The target is the delta subunit of ATP synthase from Bacteroidales, or possibly one domain of it. In bacteria, this subunit helps connect the enzyme's catalytic head to its peripheral stalk.

Target sequence: MGTVSVRYARALLLYALEQGESEQVYAEMQALVERLRFIPAIRERIVDPTVSADKKQKMLEIALTDGKRDLSVSTTAFFRLVINAGRGDRLLFMATSYQSLYRIHNGIVPIQLVTAVPVGDKYRDRLKKLVEKVKHGKMEWMQTVDPSIEGGFVLQIDGYRLDASVATRLRRIRKELIDKNNRII

The starting design is a helical minibinder of 65 residues: MSDDDERDEREEEEFVLEVLRLLREIEENGGGPISPEQKERLREILKKYRPDDEAREFLRRLLRR

Predicted complex (target, then binder):
């Protein structure tokens, strides 16, 4: 399953490079991932056999563009193939695979910042400067707000994870208190 | 990974790429009939790659256009 999605995504990347559209397709796949995650009804309609292939194609186009602009030639052809080949259920994984392959192709280092609350530009810019001192390459920052970390931040770079969250610090303090009580008691 | 798995991956990748190239050309026709050259390419794709049932039927529908 993941293998089929990667093969389709790699073919899309090769084709988009031929068309000079690889960056536009990257933005379109990012939007597609967002829409499919936030609007589950789109996924349900794409796999619904009572919905014609043309209607599925139009729904995806509208979801990505709000009817205001055309998709790339590459993405349009890709949707046509995926829908008509009965593989619309794998479209989400194809899109995320394209993002990963595009980043590898262009030497882009994905950086994910998780904070408990939305943070201002100054805070984000300080973190960017710190990371740029130790990591080279083109960096693409993704910011997520997750109140469950309670404070601080979690930073993920190339699979390296720096967890400076309040939640993690409190867990460590709680464990230290339990260990100390066990030794005294 | 076996050599057979690696070959299968390349063949499916090539199939998708060839179909994307052809679909672009067909869509440039604006929905008109596909050319004899495009039909020949579809037949070659079907013969070389032997796609699964749904993809094969899709390409056969294009041949009937």
């Amino acid at each position: 399953m993941g293998t089929v999605s990667v093969r389709y995504a790699r073919a899309l990347l090769l084709y988009a490079l031929e068309q000079g559209e690889s960056e536009q397709v990257y933005a379109e796949m990012q939007a597609l991932v967002e829409r499919l995650r936030f609007i589950p009804a789109i996924r349900e309609r794409i796999v619904d056999p009572t919905v014609s292939a043309d209607k599925k194609q139009k729904m995806l186009e509208i979801a990505l563009t709000d009817g205001k602009r055309d998709l790339s030639v590459s993405t349009t052809a890709f949707f046509r193939l995926v829908i008509n080949a009965g593989r619309g259920d794998r479209l989400l994984f194809m899109a995320t695979s394209y993002q990963s392959l595009y980043r590898i192709h262009n030497g882009i280092v994905p950086i994910q910042l998780v904070t408990a609350v939305p943070v201002g530009d100054k805070y984000r810019d300080r973190l960017k400067k710190l990371v740029e001192k130790v990591k080279h390459g083109k960096m693409e920052w993704m910011q997520t707000v997750d109140p469950s970390i309670e404070g601080g931040f979690v930073l993920q770079i190339d699979g390296y994870r720096l967890d400076a969250s309040v939640a993690t610090r409190l867990r460590r303090i709680r464990k230290e208190l339990i260990d100390k009580n066990n030794r005294i008691i | 990974m076996s050599d057979d798995d690696e070959r299968d991956e390349r063949e499916e990748e090539e199939f998708v790429l060839e179909v994307l190239r052809l679909l672009r050309e067909i869509e440039e026709n604006g929905g008109g009939p596909i050319s004899p050259e495009q039909k020949e390419r579809l037949r070659e794709i079907l013969k070389k790659y032997r796609p699964d049932d749904e993809a094969r039927e899709f390409l056969r529908r294009l041949l009937r256009r």

The site is mostly helical and draws on two stretches of the target, Val4 to Gln19 and Val73 to Arg87. It includes nonpolar and aromatic residues such as Tyr8, Ala11, Leu14, Tyr15, Phe78 and Leu81, along with charged ones such as Arg7, Arg10, Glu18 and Arg87. The binder meets it with its first helix, its third helix and the loop residue Asp52.

All structures and binding outcomes here come from computer prediction, and none has been measured. Each step tests one or more mutations against the current lead, which is initially the starting design.

The first step puts arginine in place of the binder's Val19, and the variant is far inferior by the score. Valine rests against the target's Leu81, whereas the arginine variant cannot be placed reliably on the target. A long, charged side chain is probably a poor match for this nonpolar contact.

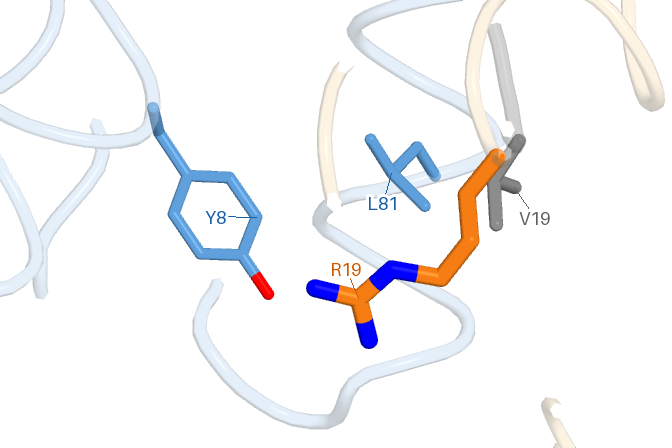
Arginine in place of Val19 near the target's Tyr8 and Leu81, with the old side chain gray, the new one orange and target residues blue. Only one of the repeated predictions is pictured each time, with dashes for its possible hydrogen bonds; some don't hold up in repeat predictions, and the text doesn't count them.

With glutamine in place of the binder's Glu9, the score is essentially level. Glutamate touches the target's Thr3 and Arg7, while glutamine keeps only Arg7, and the binder's Arg24 adds packing against the target's Gln19. Glu9 forms no salt bridge in the current lead, which may be why its charge is dispensable. The mutation is not kept.

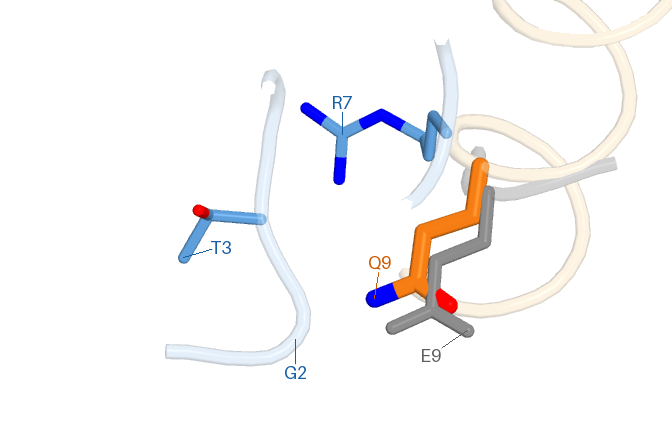
Glutamine in place of Glu9, beside the target's Gly2, Thr3 and Arg7.

Methionine in place of the binder's Arg21 proves far inferior by the score. Arginine does two jobs, lying against the target's Tyr15 and forming a salt bridge with its Glu18. Methionine has a long chain but no strong polar group to offer Glu18, a likely reason that the variant has no dependable binding pose.

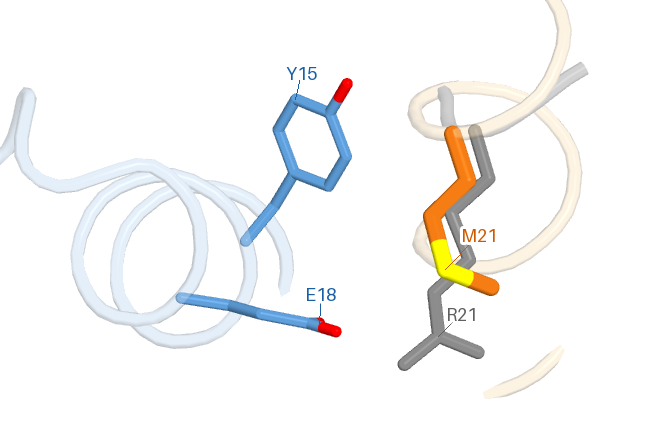
Methionine in place of Arg21, with the target's Tyr15 and Glu18.

The next step combines arginine in place of Glu12, alanine in place of Leu20 and methionine in place of Arg24. By the score it is far inferior, and its position on the target is uncertain. In the current lead, Glu12 forms salt bridges with the target's Arg7 and Arg87, Leu20 nestles against Tyr15, Ala77, Phe78 and Leu81, and Arg24 hydrogen bonds to Gln19 and touches Val73. Charge repulsion, an emptied nonpolar contact and a lost hydrogen bond could each contribute, but their effects cannot be separated.

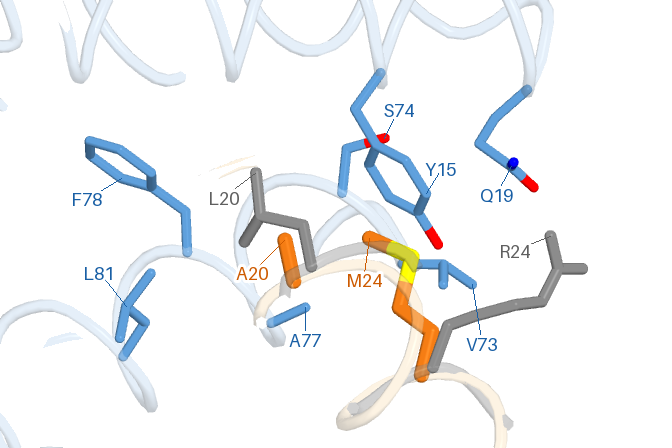
Alanine in place of Leu20 and methionine in place of Arg24, laid onto the earlier design's pose near the target's Tyr15, Gln19, Val73, Phe78 and Leu81.

Leucine in place of Ala55, in the binder's third helix, is inferior by the score. Alanine only grazes the target's Ala85, and leucine reaches both Ala85 and Leu81. However, the binder's Phe58 loses Leu81 and its Leu23 loses the target's Arg80. The added bulk seems to gain contact at its neighbors' expense.

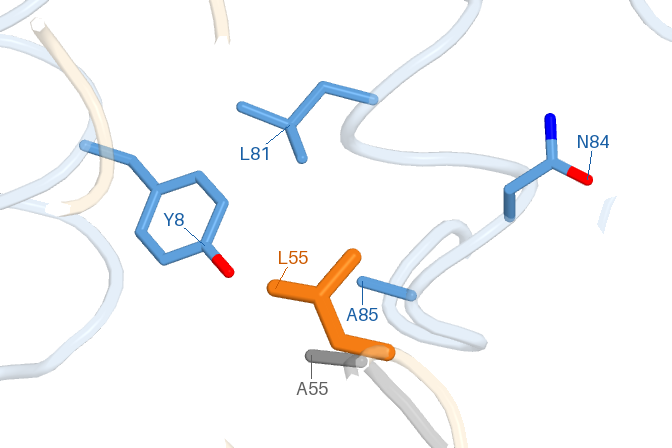
Leucine in place of Ala55, among the target's Tyr8, Leu81, Asn84 and Ala85.

Tyrosine in place of Arg24, tyrosine in place of Asp52 and glutamine in place of Phe58 together score as far inferior, and no convincing complex emerges. Besides altering the residue facing the target's Gln19 and Val73, they remove Asp52's salt bridge with Arg87 and the aromatic ring that covers Leu81 and Asn84. No single mutation can be blamed.

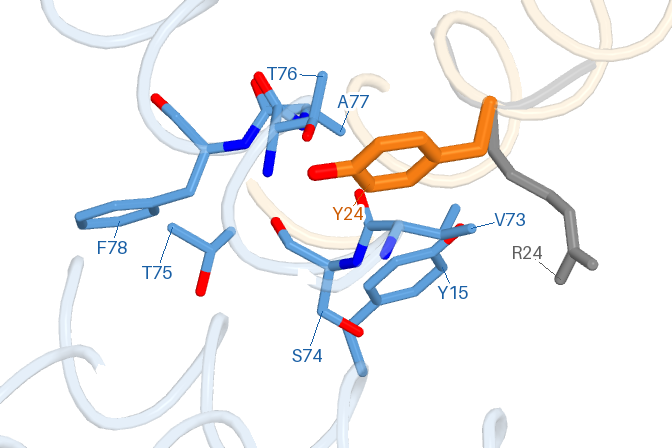
Tyrosine in place of Arg24, laid onto the earlier design's pose near the target's Tyr15, Val73, Ala77 and Phe78.

Asparagine in place of Gln38, in the binder's second helix, is superior by the score. Neither side chain makes lasting contact with the target, so the contacts do not explain the gain. The Asn38 variant becomes the current lead.

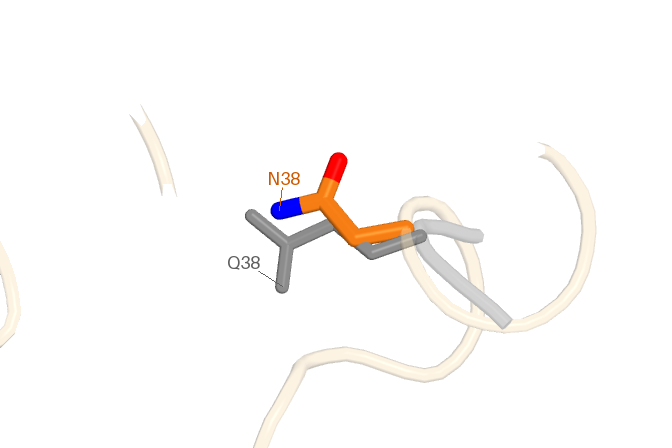
Asparagine in place of Gln38, with no target residue close enough to be drawn.

A step with methionine in place of Glu12, aspartate in place of Leu17 and glycine in place of Ala55 comes out far inferior by the score, with no trustworthy pose. Methionine cannot reproduce the salt bridges to the target's Arg7 and Arg87. Aspartate brings a charge where leucine lay against Leu14 and Tyr15. Glycine removes the methyl group touching Ala85 and tends to weaken helices. Any of these could account for the loss.

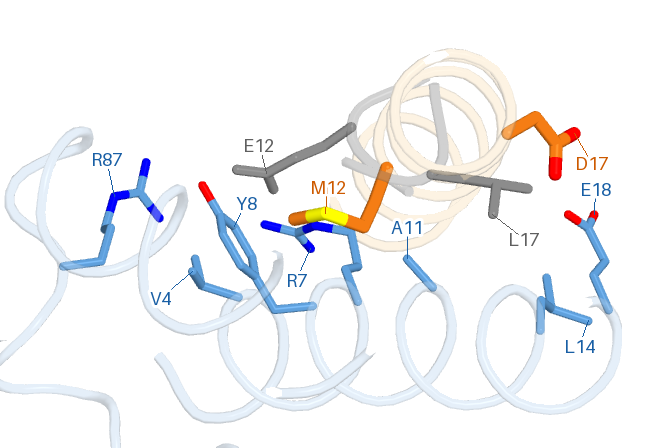
Methionine in place of Glu12 and aspartate in place of Leu17, laid onto the earlier design's pose near the target's Arg7, Tyr8, Leu14 and Arg87.

Tyrosine in place of the binder's Arg21 gives a design inferior by the score. The ring still meets the target's Tyr15, and it both touches and hydrogen bonds to Glu18. The salt bridge is gone, though, as is a contact between the binder's Phe58 and the target's Arg80. Taken with the methionine result, this suggests that a neutral hydrogen bond only partly substitutes for positive charge opposite Glu18.

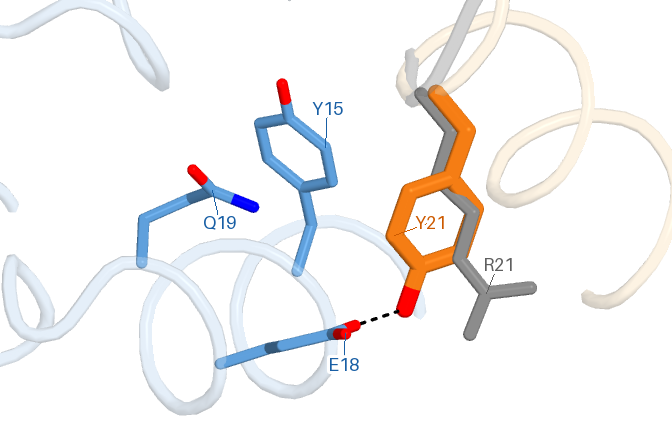
Tyrosine in place of Arg21, next to the target's Tyr15, Glu18 and Gln19.

Histidine in place of the binder's Glu12 is inferior by the score. Glutamate touches the target's Arg7 and Tyr8 and pairs with both Arg7 and Arg87. Histidine retains only Tyr8, although the binder's Leu20 gains contact with the target's Leu81. Tested alone, this mutation supports the inference that the two arginines favor an acidic partner here.

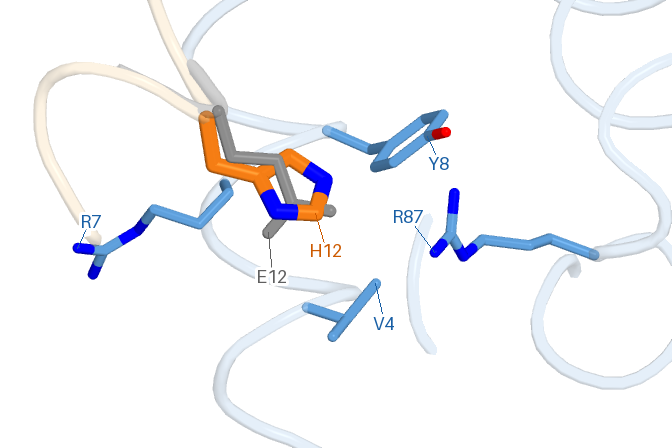
Histidine in place of Glu12, with the target's Val4, Arg7, Tyr8 and Arg87.

One residue along, isoleucine in place of Glu13 is superior by the score. Glutamate lies against the target's Arg10 and Ala11 and forms a salt bridge with Arg10. Isoleucine gives up the bridge, keeps both packing contacts and adds Arg7. Arginine has a hydrocarbon stem below its charged tip, and covering those stems and Ala11 is plausibly worth more than this charge pair. Ile13 joins Asn38 in the current lead.

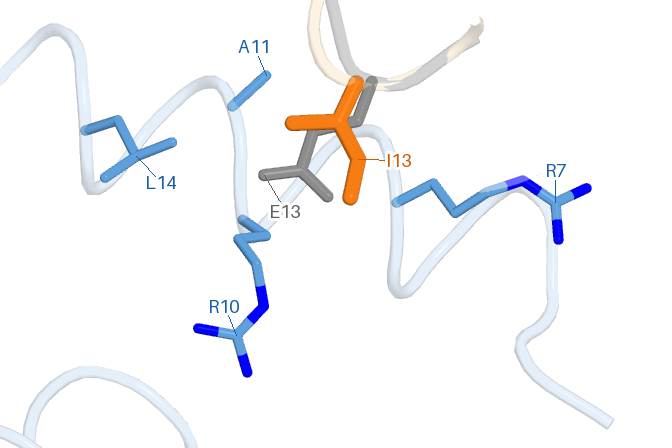
Isoleucine in place of Glu13, facing the target's Arg7, Arg10, Ala11 and Leu14.

Asparagine in place of Glu28, glutamine in place of Asn29 and lysine in place of Glu54 make a design that is superior by the score. Binder positions 28 and 29 have no persistent target contact before or after, and lysine touches the target's Ala85 as glutamate did. The binder's Glu27 even loses its salt bridge with the target's Arg80. The contacts leave the gain unexplained, and all three mutations pass into the current lead without individual credit.

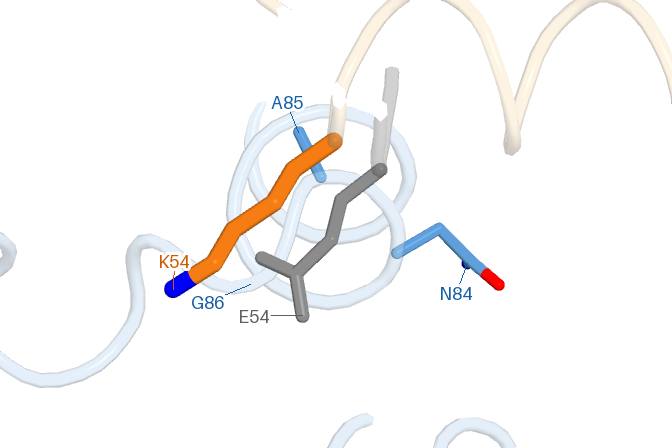
Lysine in place of Glu54, beside the target's Asn84, Ala85 and Gly86.

The score is far inferior with threonine in place of Asp8, glutamate in place of Lys47 and phenylalanine in place of Leu59. None of these binder positions holds a steady target contact in either design, yet the binder's Phe58 loses its packing against the target's Leu81. A disturbance of the binder's own fold is possible, but the contacts do not establish the cause.

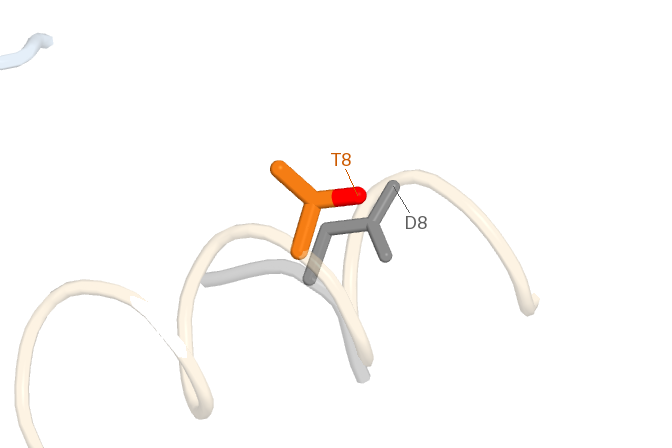
Threonine in place of Asp8, with no target residue near enough to be shown.

Proline in place of Arg21, serine in place of Phe58 and histidine in place of Arg61 yield a variant far inferior by the score, whose binding pose is unresolved. Proline cannot pair with the target's Glu18 and tends to break helices. Serine lacks the ring that covers Leu81 and Asn84, and histidine may be too short to keep Arg61's hydrogen bond to Asn84. Their separate costs are unknown.

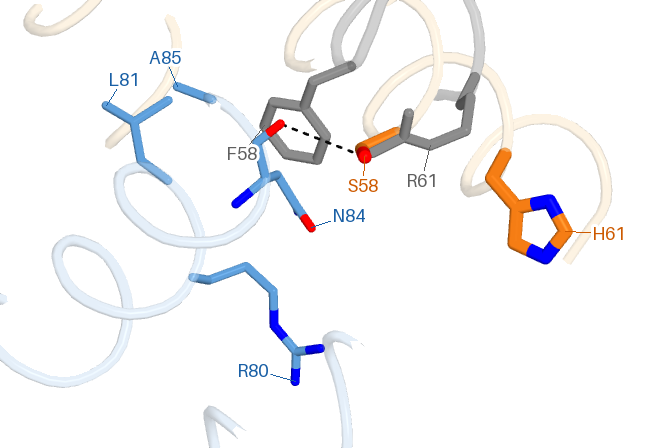
Serine in place of Phe58 and histidine in place of Arg61, near the target's Arg80, Leu81, Asn84 and Ala85.

Glutamate in place of Ile13, tyrosine in place of Asp52 and tyrosine in place of Arg61 are jointly inferior by the score. Glu13 restores the salt bridge with the target's Arg10 but stops touching Arg7, which gains a bridge to the binder's Glu9. Tyr52 trades the Arg87 salt bridge for hydrogen bonds to Tyr8, Arg87 and the backbone of Ala85, plus packing against Ala85 and Arg87. Tyr61 loses the bond to Asn84. The result fits the earlier preference for isoleucine, but cannot show whether Tyr52 helps or harms.

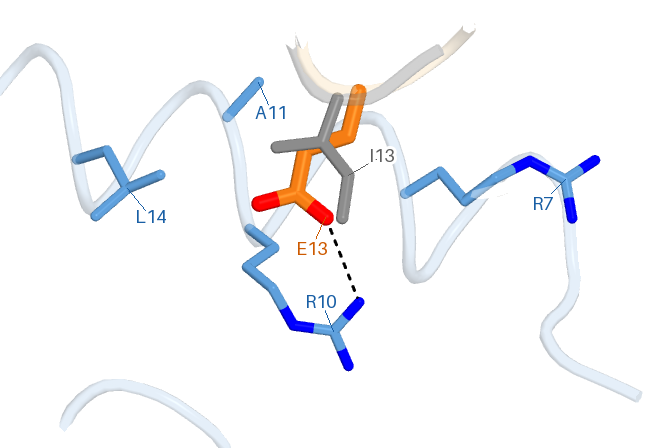
Glutamate in place of Ile13, opposite the target's Arg7, Arg10, Ala11 and Leu14.

The best design overall carries Ile13, Asn28, Gln29, Asn38 and Lys54. It is far superior to the start by the score, and its interface is predicted with confidence.

Final sequence: MSDDDERDEREEIEFVLEVLRLLREIENQGGGPISPENKERLREILKKYRPDDKAREFLRRLLRR

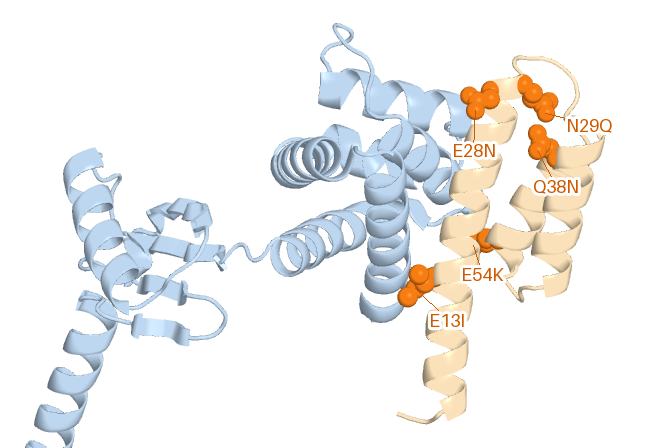
The whole final complex, with the target pale blue, the binder pale orange and side chains that differ from the start as orange spheres.

The predictions favor a nonpolar stripe along the binder's first helix. Ile13 covers the target's Arg7, Arg10 and Ala11, while Val16, Leu17, Val19, Leu20 and Leu23 meet the surface formed by Tyr8, Leu14, Tyr15, Ala77, Phe78 and Leu81. Beside this stripe, they favor an acid at binder position 12 for the target's Arg7 and Arg87, and arginine at 21 for its Tyr15 and Glu18. The binder's Phe58 against Leu81, Asp52 paired with Arg87 and Arg61 bonded to Asn84 complete the main contacts, though none was mutated alone.

For predicted binding, the changes to avoid are arginine at binder position 19, loss of charge at 12 or 21, and added bulk at 55. The charge at 9 appears optional, and a branched nonpolar side chain is preferred to glutamate at 13. Positions away from the target also deserve care, since mutations there can move the prediction in either direction.